Point mutations in an antibody Fv modelled against a VapC family toxin

The binder covered a largely helical surface of a type II toxin-antitoxin system VapC family toxin from a Verrucomicrobiae bacterium. This surface combined aromatic and aliphatic side chains with polar and acidic ones, and included short adjoining loops.

Target sequence: MEGTFRRRIDEGNPVGDMTLIDTNILIDIWTQDPNWYQWSSGEFGNCLAAGEVAINPVIAAELSLGFSSETDFQSALALANLIRLDLPFGASFRAGEAYKIYRKRGGRKTSTLPDFFIGAHAELSGIPILTRNPSGFQTYFPRVALISPKLVPAPETTRP

Starting Fv: VH: EVQLLESGGGLEQPGGSLRLSCVVSGFSLGAFNMNWVRQAPGKGLEWVAIIFVYDGKTYHADSVKGRFTISRDDSKNTLFLQMNNLRAEDTAVYYCTTSPLFPTSQEKNFWGQGTLVTVSS VL: DIVMTQSPLSLPVSPGEPASISCRSTQSLLSNGYNYLDWYLQKPGQSPQLLIYLASNRASGVPDRFSGSGSGTYFTLKISRVEAEDFGVYYCVQTLQRLRTFGQGTKLEIK

The two are predicted to dock like this:
């Protein structure tokens, strides 16, 4: 049974080893972020070697903020070899459920958060998320597989 | 066909200023991080500056910090290097070049042919 | 700044012979499973061209006689059989930091 996507190093996996890429991963790479560039670029490369990497319209909208034209944005996406997925309509109810839980836990935003659509999409489609911020996804979408920083964070070595 | 064409080099006195241009065709600057790299006569390559497209931030080598400013004009698909308070050690061929977007990809770097800047009394 | 040191600075070689160039960094370039070290060749009168990225991966169109190896602070570029088009100056460069730094260059020249 092929169900759950997992990173595989020893062979390139065919169609179906897809990973949804959280916005900050690409921003880390494009800006060479001083804290996350190595992690984000390395894990993105591992996901692409193992299969396909994808974004959806919510992620794309967030990424677009750094570009002055749609043409430039489309060019940058093409260089990343990203698969562009539609946001499935069926993710809408699950995103709303996550928002209700968020408000019950004391969340103050008055509209559904982008991450709730991203998590709902990944859950509905049975694909993992590559993210450096796992806590929100762990809280609201605990069944979604995450590729995320391990328990030994690099920031401890950079303290003054 | 991708092409990067530097211009604006020439002879200048110490303390003077020059503005280098790099006109790009075959791709959009607005989709790349861009660099200046220089090579003094008979010497090796020295990285000078980078501009990041996503957040517009710029970074300069210590040897030129405070004197040189990298910038771009996306409407003209042109990268610039404003060089102020020139010194003799700034004498070099100046190249514009792209940074690879993903170090794990097989994407090629593009380089211009260079423009010569000579700073002498 | 990360300082990159190449050896030798000049390498005379006859066509058909192997060549080996080393590069040492003052800080490890290994992070998250990748070595952030590239190799460039600058042929006479030309702009630099990428040969090897991430220490060991050949760039597109680069012949398989070129190979890169090493990890951490020490890296090697090898040419199994030097050909006429291989003469020029070879540079290593670290890409770990925004402020990239090149080695001094190794001139591969006809013996």
């Amino acid at each position: 049974m092929e169900g759950t996507f997992r990173r595989r190093i020893d062979e390139g996996n065919p169609v179906g080893d897809m990973t949804l890429i959280d916005t900050n991963i690409l921003i880390d790479i494009w800006t060479q972020d001083p804290n996350w560039y190595q992690w984000s670029s390395g894990e993105f490369g591992n996901c692409l070697a193992a299969g396909e990497v994808a974004i959806n319209p919510v992620i794309a909208a967030e990424l677009s903020l750094g570009f002055s034209s749609e043409t430039d944005f489309q060019s940058a996406l093409a260089l990343a070899n990203l698969i562009r997925l539609d946001l499935p309509f069926g993710a809408s109810f699950r995103a709303g459920e996550a928002y209700k839980i968020y408000r019950k836990r004391g969340g103050r935003k008055t509209s559904t958060l982008p991450d709730f659509f991203i998590g709902a999409h990944a859950e509905l489609s049975g694909i993992p998320i590559l993210t450096r911020n796992p806590s929100g996804f762990q809280t609201y979408f605990p069944r979604v597989a995450l590729i995320s920083p391990k328990l030994v964070p690099a920031p401890e070595t950079t303290r003054p | 066909e991708v092409q990067l064409l530097e211009s604006g080099g020439g002879l200048e006195q110490p303390g003077g200023s020059l503005r280098l241009s790099c006109v790009v065709s075959g791709f959009s600057l607005g989709a790349f991080n861009m660099n200046w790299v220089r090579q003094a006569p008979g010497k090796g390559l020295e990285w000078v500056a980078i501009i990041f497209v996503y957040d517009g931030k710029t970074y300069h080598a210590d040897s030129v910090k405070g004197r040189f400013t990298i910038s771009r004009d996306d409407s003209k698909n042109t990268l610039f290097l404003q060089m102020n308070n020139l010194r003799a050690e700034d004498t070099a061929v100046y190249y514009c070049t792209t940074s690879p977007l993903f170090p794990t990809s097989q994407e090629k770097n593009f380089w211009g042919q260079g423009t010569l800047v000579t700073v002498s009394s | 700044d990360i300082v990159m040191t190449q050896s030798p600075l000049s390498l005379p070689v006859s066509p058909g012979e192997p060549a080996s160039i080393s590069c040492r960094s003052t800080q490890s370039l290994l992070s998250n499973g990748y070595n952030y070290l590239d190799w460039y060749l600058q042929k006479p009168g030309q702009s630099p061209q990428l040969l090897i990225y991430l220490a060991s991966n050949r760039a597109s169109g680069v012949p398989d006689r070129f190979s890169g190896s090493g990890s951490g602070t020490y890296f090697t570029l090898k040419i199994s059989r030097v050909e006429a088009e291989d003469f020029g100056v070879y540079y290593c460069v670290q890409t770990l930091q925004r402020l990239r730094t090149f080695g001094q260059g190794t001139k591969l020249e006809i013996k």

Nothing was measured in a laboratory; structures and outcomes alike were computed. Each variant carried one mutation and was compared with the reference, the best design up to that point, beginning with the starting Fv. Binder residues are marked VH or VL and numbered sequentially along each chain, and unmarked residues belong to the target.

Variant 1. VH Tyr54Asn replaced a CDR-H2 ring that lay against Ile27, Trp30, Thr31, Leu63, Gly66 and Phe67 and hydrogen-bonded to the backbone of Glu62 and Leu63. With this mutation, predicted affinity fell steeply, and the reference was kept. The complex could no longer be modelled reliably. A short polar side chain probably could not fill the largely nonpolar pocket that the ring had occupied.

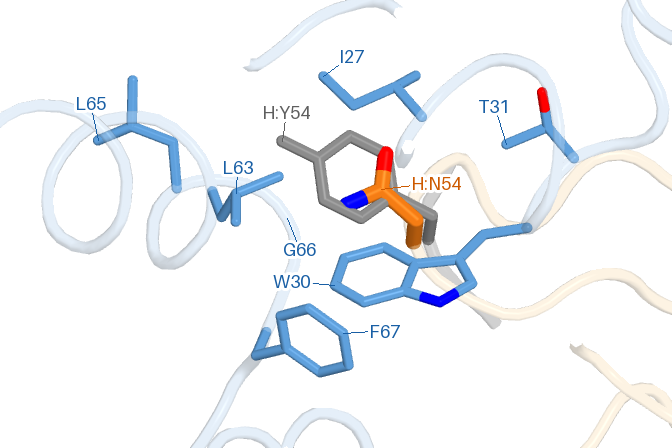
VH Tyr54Asn near Ile27, Trp30, Leu63 and Phe67, with the old side chain in gray, the new one in orange and target residues in blue. Here and below, any dashes link polar atoms that lie close in one sampled model; the text goes by what most predictions agree on, which may be fewer bonds.

Variant 2. VH Gly30Asp added a side chain in CDR-H1, where the glycine only grazed Phe67 and Asp72. When it was introduced, the modelled complex was much weaker, and the mutation was discarded. The aspartate pressed against the like-charged Asp72, while VH Ala31 lost Ser75 and VH Tyr54 lost Leu63. Crowding, compounded by charge repulsion, was a plausible cause.

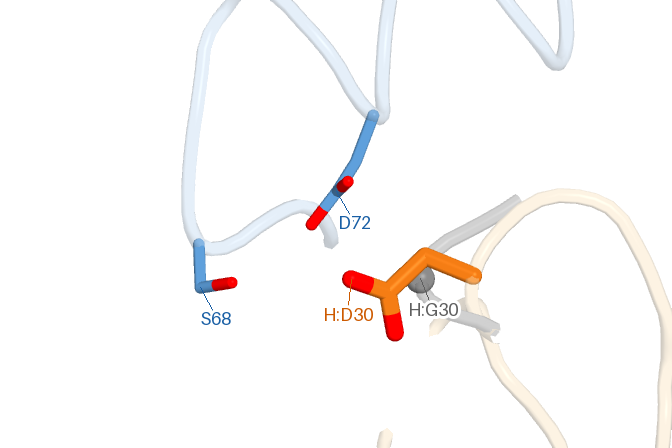
VH Gly30Asp with target Ser68 and Asp72.

Variant 3. VH Leu101Phe enlarged a CDR-H3 residue that rested on Trp30. The model indicated that the interface kept about the same strength, so the reference stood. The ring retained Trp30 and reached Leu79, but VH Asp55 lost contact with Thr31. Either hydrophobic side chain seemed adequate here.

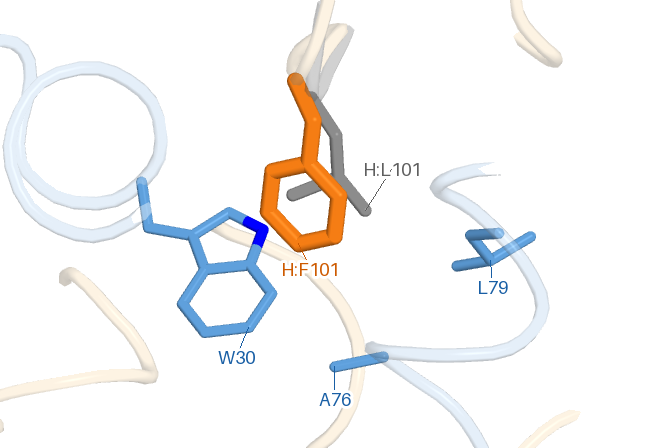
VH Leu101Phe with target Trp30, Ala76 and Leu79.

Variant 4. VH Gly30His placed an imidazole ring at the glycine that skirted Phe67 and Asp72. The variant's predicted affinity sank below that of the reference, and it was dropped. The histidine hydrogen-bonded to Asp72 and touched Ser75, yet VH Ala31 lost Ser75, VH Phe32 lost Leu79 and VH Tyr54 lost Leu63. Both replacements for this glycine thus disturbed neighbouring contacts, suggesting little room for a side chain even when it found a polar partner.

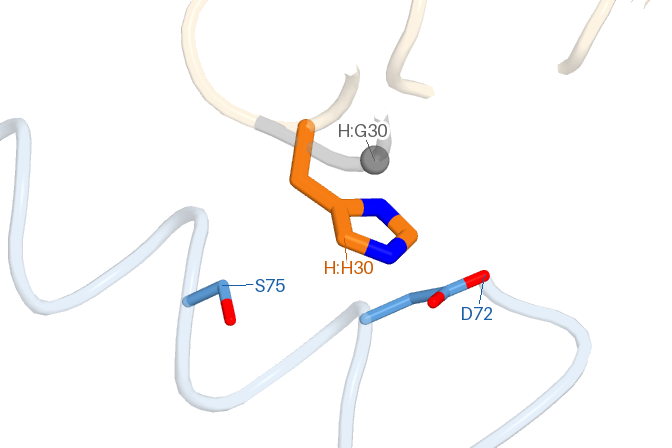
VH Gly30His with target Asp72 and Ser75, the old binder laid onto the new pose.

Variant 5. VH Phe32Tyr added a hydroxyl to a CDR-H1 ring in contact with Leu79. Computed affinity held, and the reference was unchanged. The tyrosine stayed on Leu79, which VH Phe102 and VH Glu107 now also touched, while VH Ala31 lost Ser75. The ring common to both residues probably supplied what this site needed.

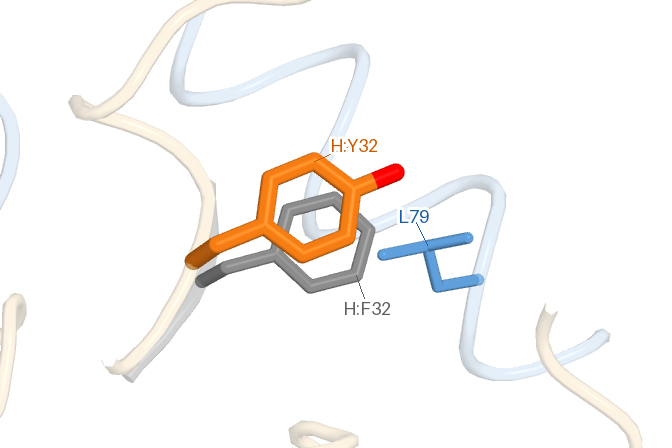
VH Phe32Tyr with target Leu79.

Variant 6. VH Ala31Thr altered the small CDR-H1 residue facing Ser75. Predicted binding was on par with that of the reference, which was retained. The threonine touched both Ser75 and Asp72, and the framework residue VH Asp74 no longer lay close to the like-charged Asp72. These apparently helpful changes brought no net gain.

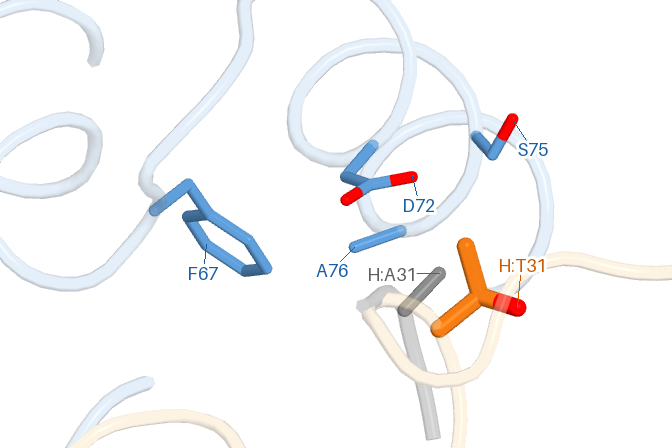
VH Ala31Thr with target Phe67, Asp72, Ser75 and Ala76.

Variant 7. VH Thr104Val exchanged a hydroxyl for a methyl group at a CDR-H3 position lying against Gly45. With this mutation, predicted affinity increased, and the variant became the reference. The valine contacted Phe44 as well as Gly45, and VH Phe102 gained Leu79. A better fit of the loop against the target may have been responsible, although the contacts did not establish which property of valine mattered.

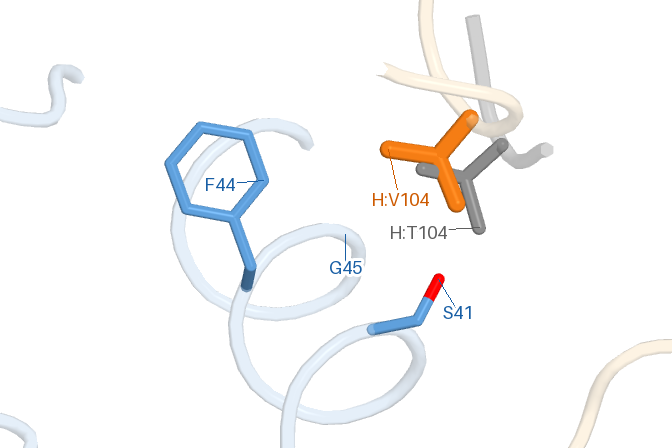
VH Thr104Val with target Ser41, Phe44 and Gly45.

Variant 8. VH Phe102Tyr modified a CDR-H3 ring nestled among Leu26, Trp30, Phe44, Leu79 and Ala80. The modelled complex was essentially no different in strength, and the mutation was not adopted. The tyrosine kept these neighbours except Leu26 and formed hydrogen bonds to Trp30 and the backbone of Ala76. Those bonds may only have repaid the cost of burying a hydroxyl.

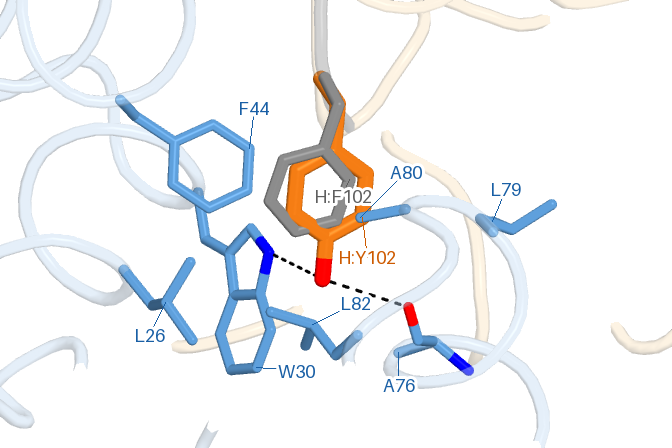
VH Phe102Tyr with target Leu26, Trp30, Phe44, Ala76, Leu79 and Ala80.

Variant 9. VL Ser31Gly removed a CDR-L1 side chain that touched and hydrogen-bonded to Gln38. According to the model, the interface was strengthened, and this variant took over as the reference. The glycine made only glancing contact with Gln38, while a hydrogen bond appeared elsewhere between VH Asp74 and Ser68. The local contacts did not explain the gain, though added loop flexibility could have let the Fv settle better.

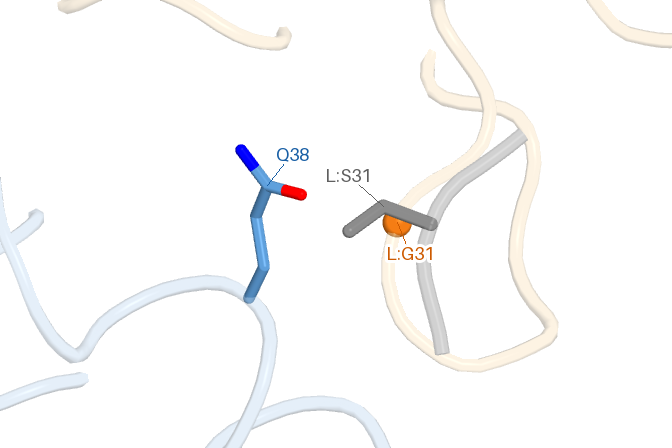
VL Ser31Gly with target Gln38.

Variant 10. VH Asn33Thr changed a CDR-H1 residue that had bonded to the backbone of Trp30 in the starting Fv but only brushed that residue in the reference. Predicted affinity rose above that of the reference, and the mutation was carried forward. The threonine was similarly marginal to Trp30. However, VH Val53 now met Trp30 and Phe67, and the backbone of VH Leu101 hydrogen-bonded to Tyr37. Contacts were lost between VH Asp74 and Ser68, VH Leu101 and Ala76, and VH Phe102 and Leu79. The benefit was probably indirect, arising from the placement of adjacent loops.

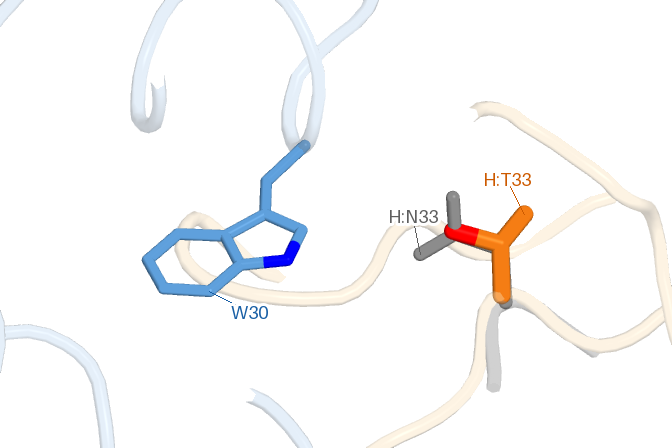
VH Asn33Thr with target Trp30.

Variant 11. VH Phe102Tyr was tested again in the updated reference, where the phenylalanine contacted Leu26, Ile29, Trp30, Phe44 and Ala80. Computed affinity held steady, and the phenylalanine was kept. This time the residue gave up its packing and hydrogen-bonded through its backbone to Tyr37 and Ser41. VH Val104 moved from Leu48 to Ile29 and Ala80, VH Pro103 took up Leu48, and VH Leu101 lost its bond to Tyr37. The loop appeared to compensate by rearranging.

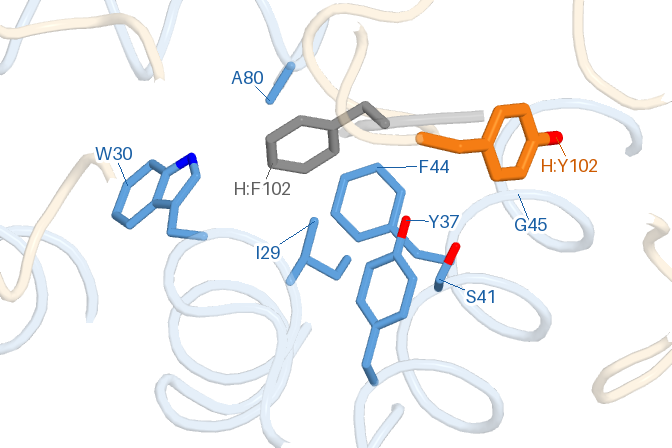
VH Phe102Tyr with target Ile29, Trp30, Tyr37, Ser41, Phe44 and Ala80.

Variant 12. VL Tyr36Arg put a long cationic side chain in place of a CDR-L1 ring that leaned on Tyr37. Predicted binding matched that of the reference, which remained in place. The arginine ran alongside Gln38 and hydrogen-bonded to its backbone and to Ser41, while the backbone of VL Gln97 gained a bond to Gln32. Polar contacts apparently substituted for the aromatic one.

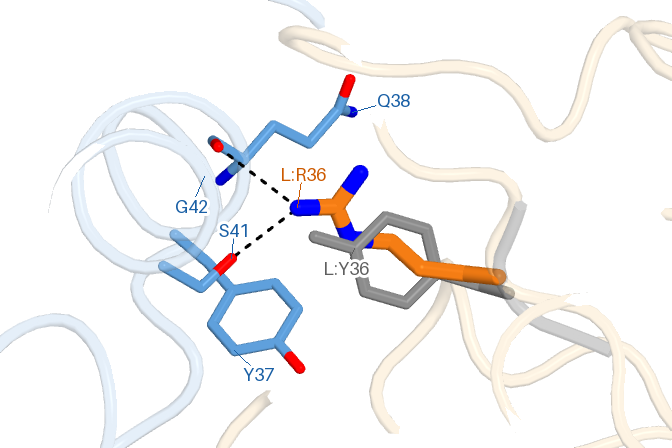
VL Tyr36Arg with target Tyr37, Gln38, Ser41 and Gly42.

Variant 13. VL Thr95Leu affected a CDR-L3 residue whose backbone hydrogen-bonded to Gln32. Affinity was predicted to stay about the same, and the mutation was set aside. The backbone bond persisted, and VL Tyr36 gained a hydrogen bond to Ser41. Side-chain identity probably mattered little because the main chain made the contact.

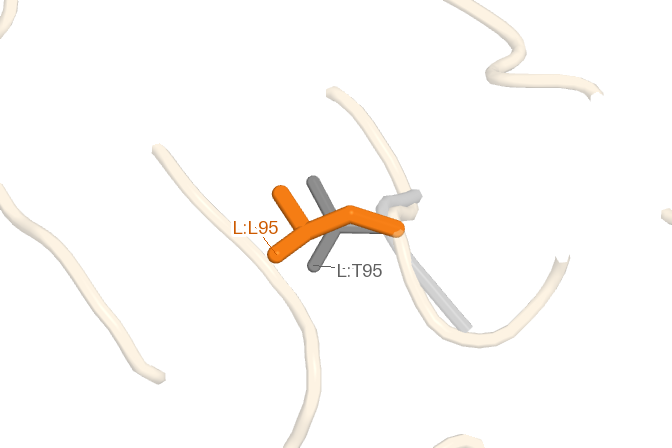
VL Thr95Leu, with no target residue close enough to be drawn.

Variant 14. VH Ser28Asp introduced a negative charge at a CDR-H1 serine that hydrogen-bonded to Asp72. The modelled complex was about as tight as the reference, which was retained. The aspartate remained near the like-charged Asp72 but touched and hydrogen-bonded to Ser75. VH Val104 gained Ala80, and VL Tyr34 lost Gly45 and its bond to the Asn46 backbone. The alternative partner may have offset the repulsion.

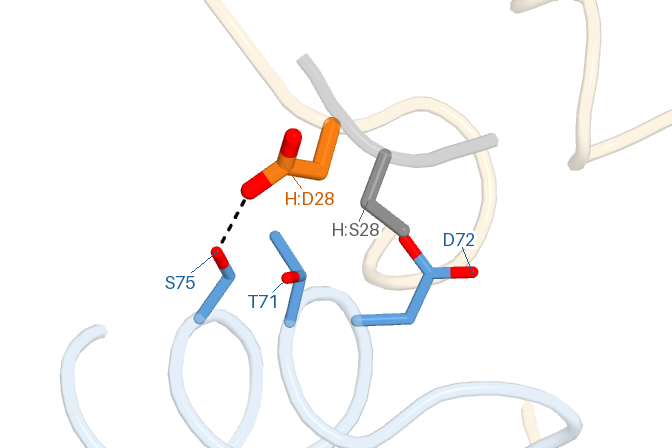
VH Ser28Asp with target Thr71, Asp72 and Ser75.

Variant 15. VL Tyr34Asn shortened a CDR-L1 residue that covered Gly42 and Gly45 and hydrogen-bonded to the side chain and backbone of Asn46. The model indicated that interface strength was preserved, and the reference stood. The asparagine scarcely reached Ser41 and Gly42, and no compensating contacts appeared. The tyrosine's interactions therefore seemed to contribute little.

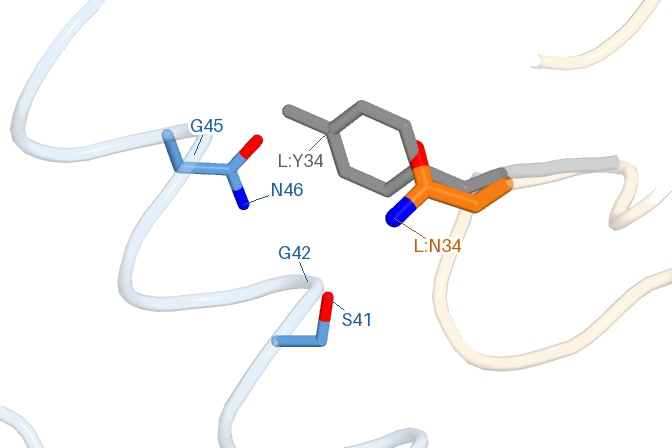
VL Tyr34Asn with target Ser41, Gly42, Gly45 and Asn46.

Variant 16. VH Tyr54Glu substituted an acidic side chain for the ring enclosed by Ile27, Trp30, Thr31, Leu63, Gly66 and Phe67. Predicted affinity sank far below that of the reference, and the mutation was rejected. The glutamate found no stable contact and the pose shifted, separating VH Leu101 from Tyr37, VH Phe102 from Phe44 and VH Val104 from Leu48. As with asparagine, the likely cause was the loss of a large ring anchoring the Fv in a nonpolar pocket.

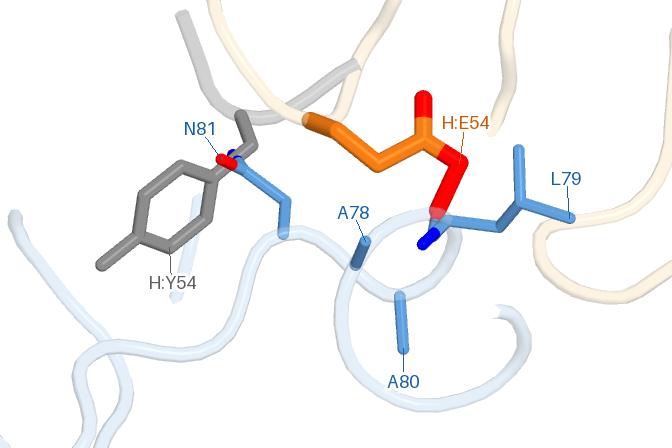
VH Tyr54Glu with target Ala78, Leu79, Ala80 and Asn81, the old binder laid onto the new pose.

Variant 17. VH Val104Glu placed a charge at the CDR-H3 position that by then rested on Leu48. Computed affinity held, and the valine was kept. The glutamate also lay against Leu48, presumably through its methylene groups, while VL Tyr34 gained Ser41 and lost its bonds to Asn46. This tolerance suggested that hydrophobicity alone did not account for the earlier advantage of valine over threonine.

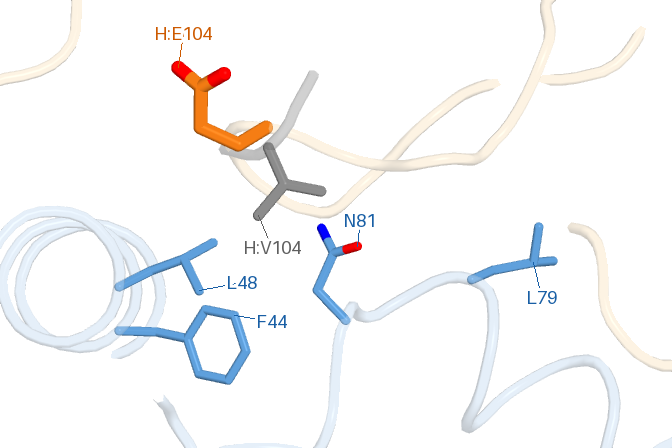
VH Val104Glu with target Phe44, Leu48, Leu79 and Asn81.

The best design was variant 10, which combined VH Thr104Val, VL Ser31Gly and VH Asn33Thr. It was predicted to bind far better than the starting Fv, and its interface was modelled with confidence.

Final Fv: VH: EVQLLESGGGLEQPGGSLRLSCVVSGFSLGAFTMNWVRQAPGKGLEWVAIIFVYDGKTYHADSVKGRFTISRDDSKNTLFLQMNNLRAEDTAVYYCTTSPLFPVSQEKNFWGQGTLVTVSS VL: DIVMTQSPLSLPVSPGEPASISCRSTQSLLGNGYNYLDWYLQKPGQSPQLLIYLASNRASGVPDRFSGSGSGTYFTLKISRVEAEDFGVYYCVQTLQRLRTFGQGTKLEIK

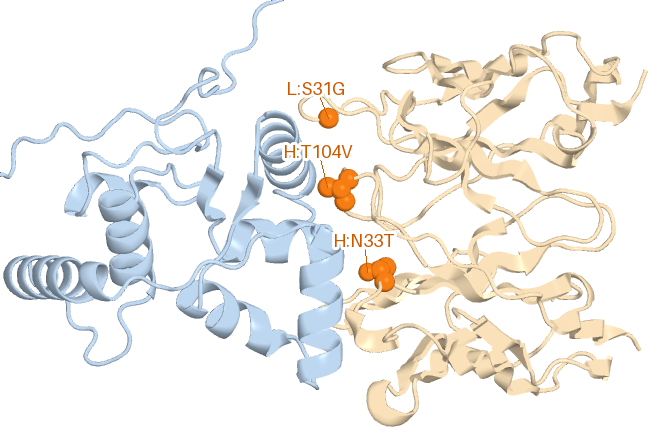
The final complex, with the target in pale blue, the binder in pale orange and the side chains that differ from the start as orange spheres.

Overall, the predictions favored an interface built on the nonpolar surface around Trp30. The clearest requirement was the large aromatic VH Tyr54 in the pocket lined by Ile27, Trp30, Leu63 and Phe67. VH Leu101 and VH Phe102 extended this packing, with leucine or phenylalanine accepted at the former and phenylalanine or tyrosine at the latter. Either of those rings served at VH 32 against Leu79. CDR-L3 held Gln32 largely through backbone hydrogen bonds, whereas the CDR-L1 tyrosines could each be exchanged for a polar residue.

The predictions also favored glycine at VL 31, threonine at VH 33 and valine at VH 104, where glutamate did about as well. The changes to avoid were replacing VH Tyr54 with a smaller polar or acidic residue and adding bulk, especially with a negative charge, at VH Gly30 beside Asp72. Extra hydrogen bonds alone were not a reliable route to higher predicted affinity.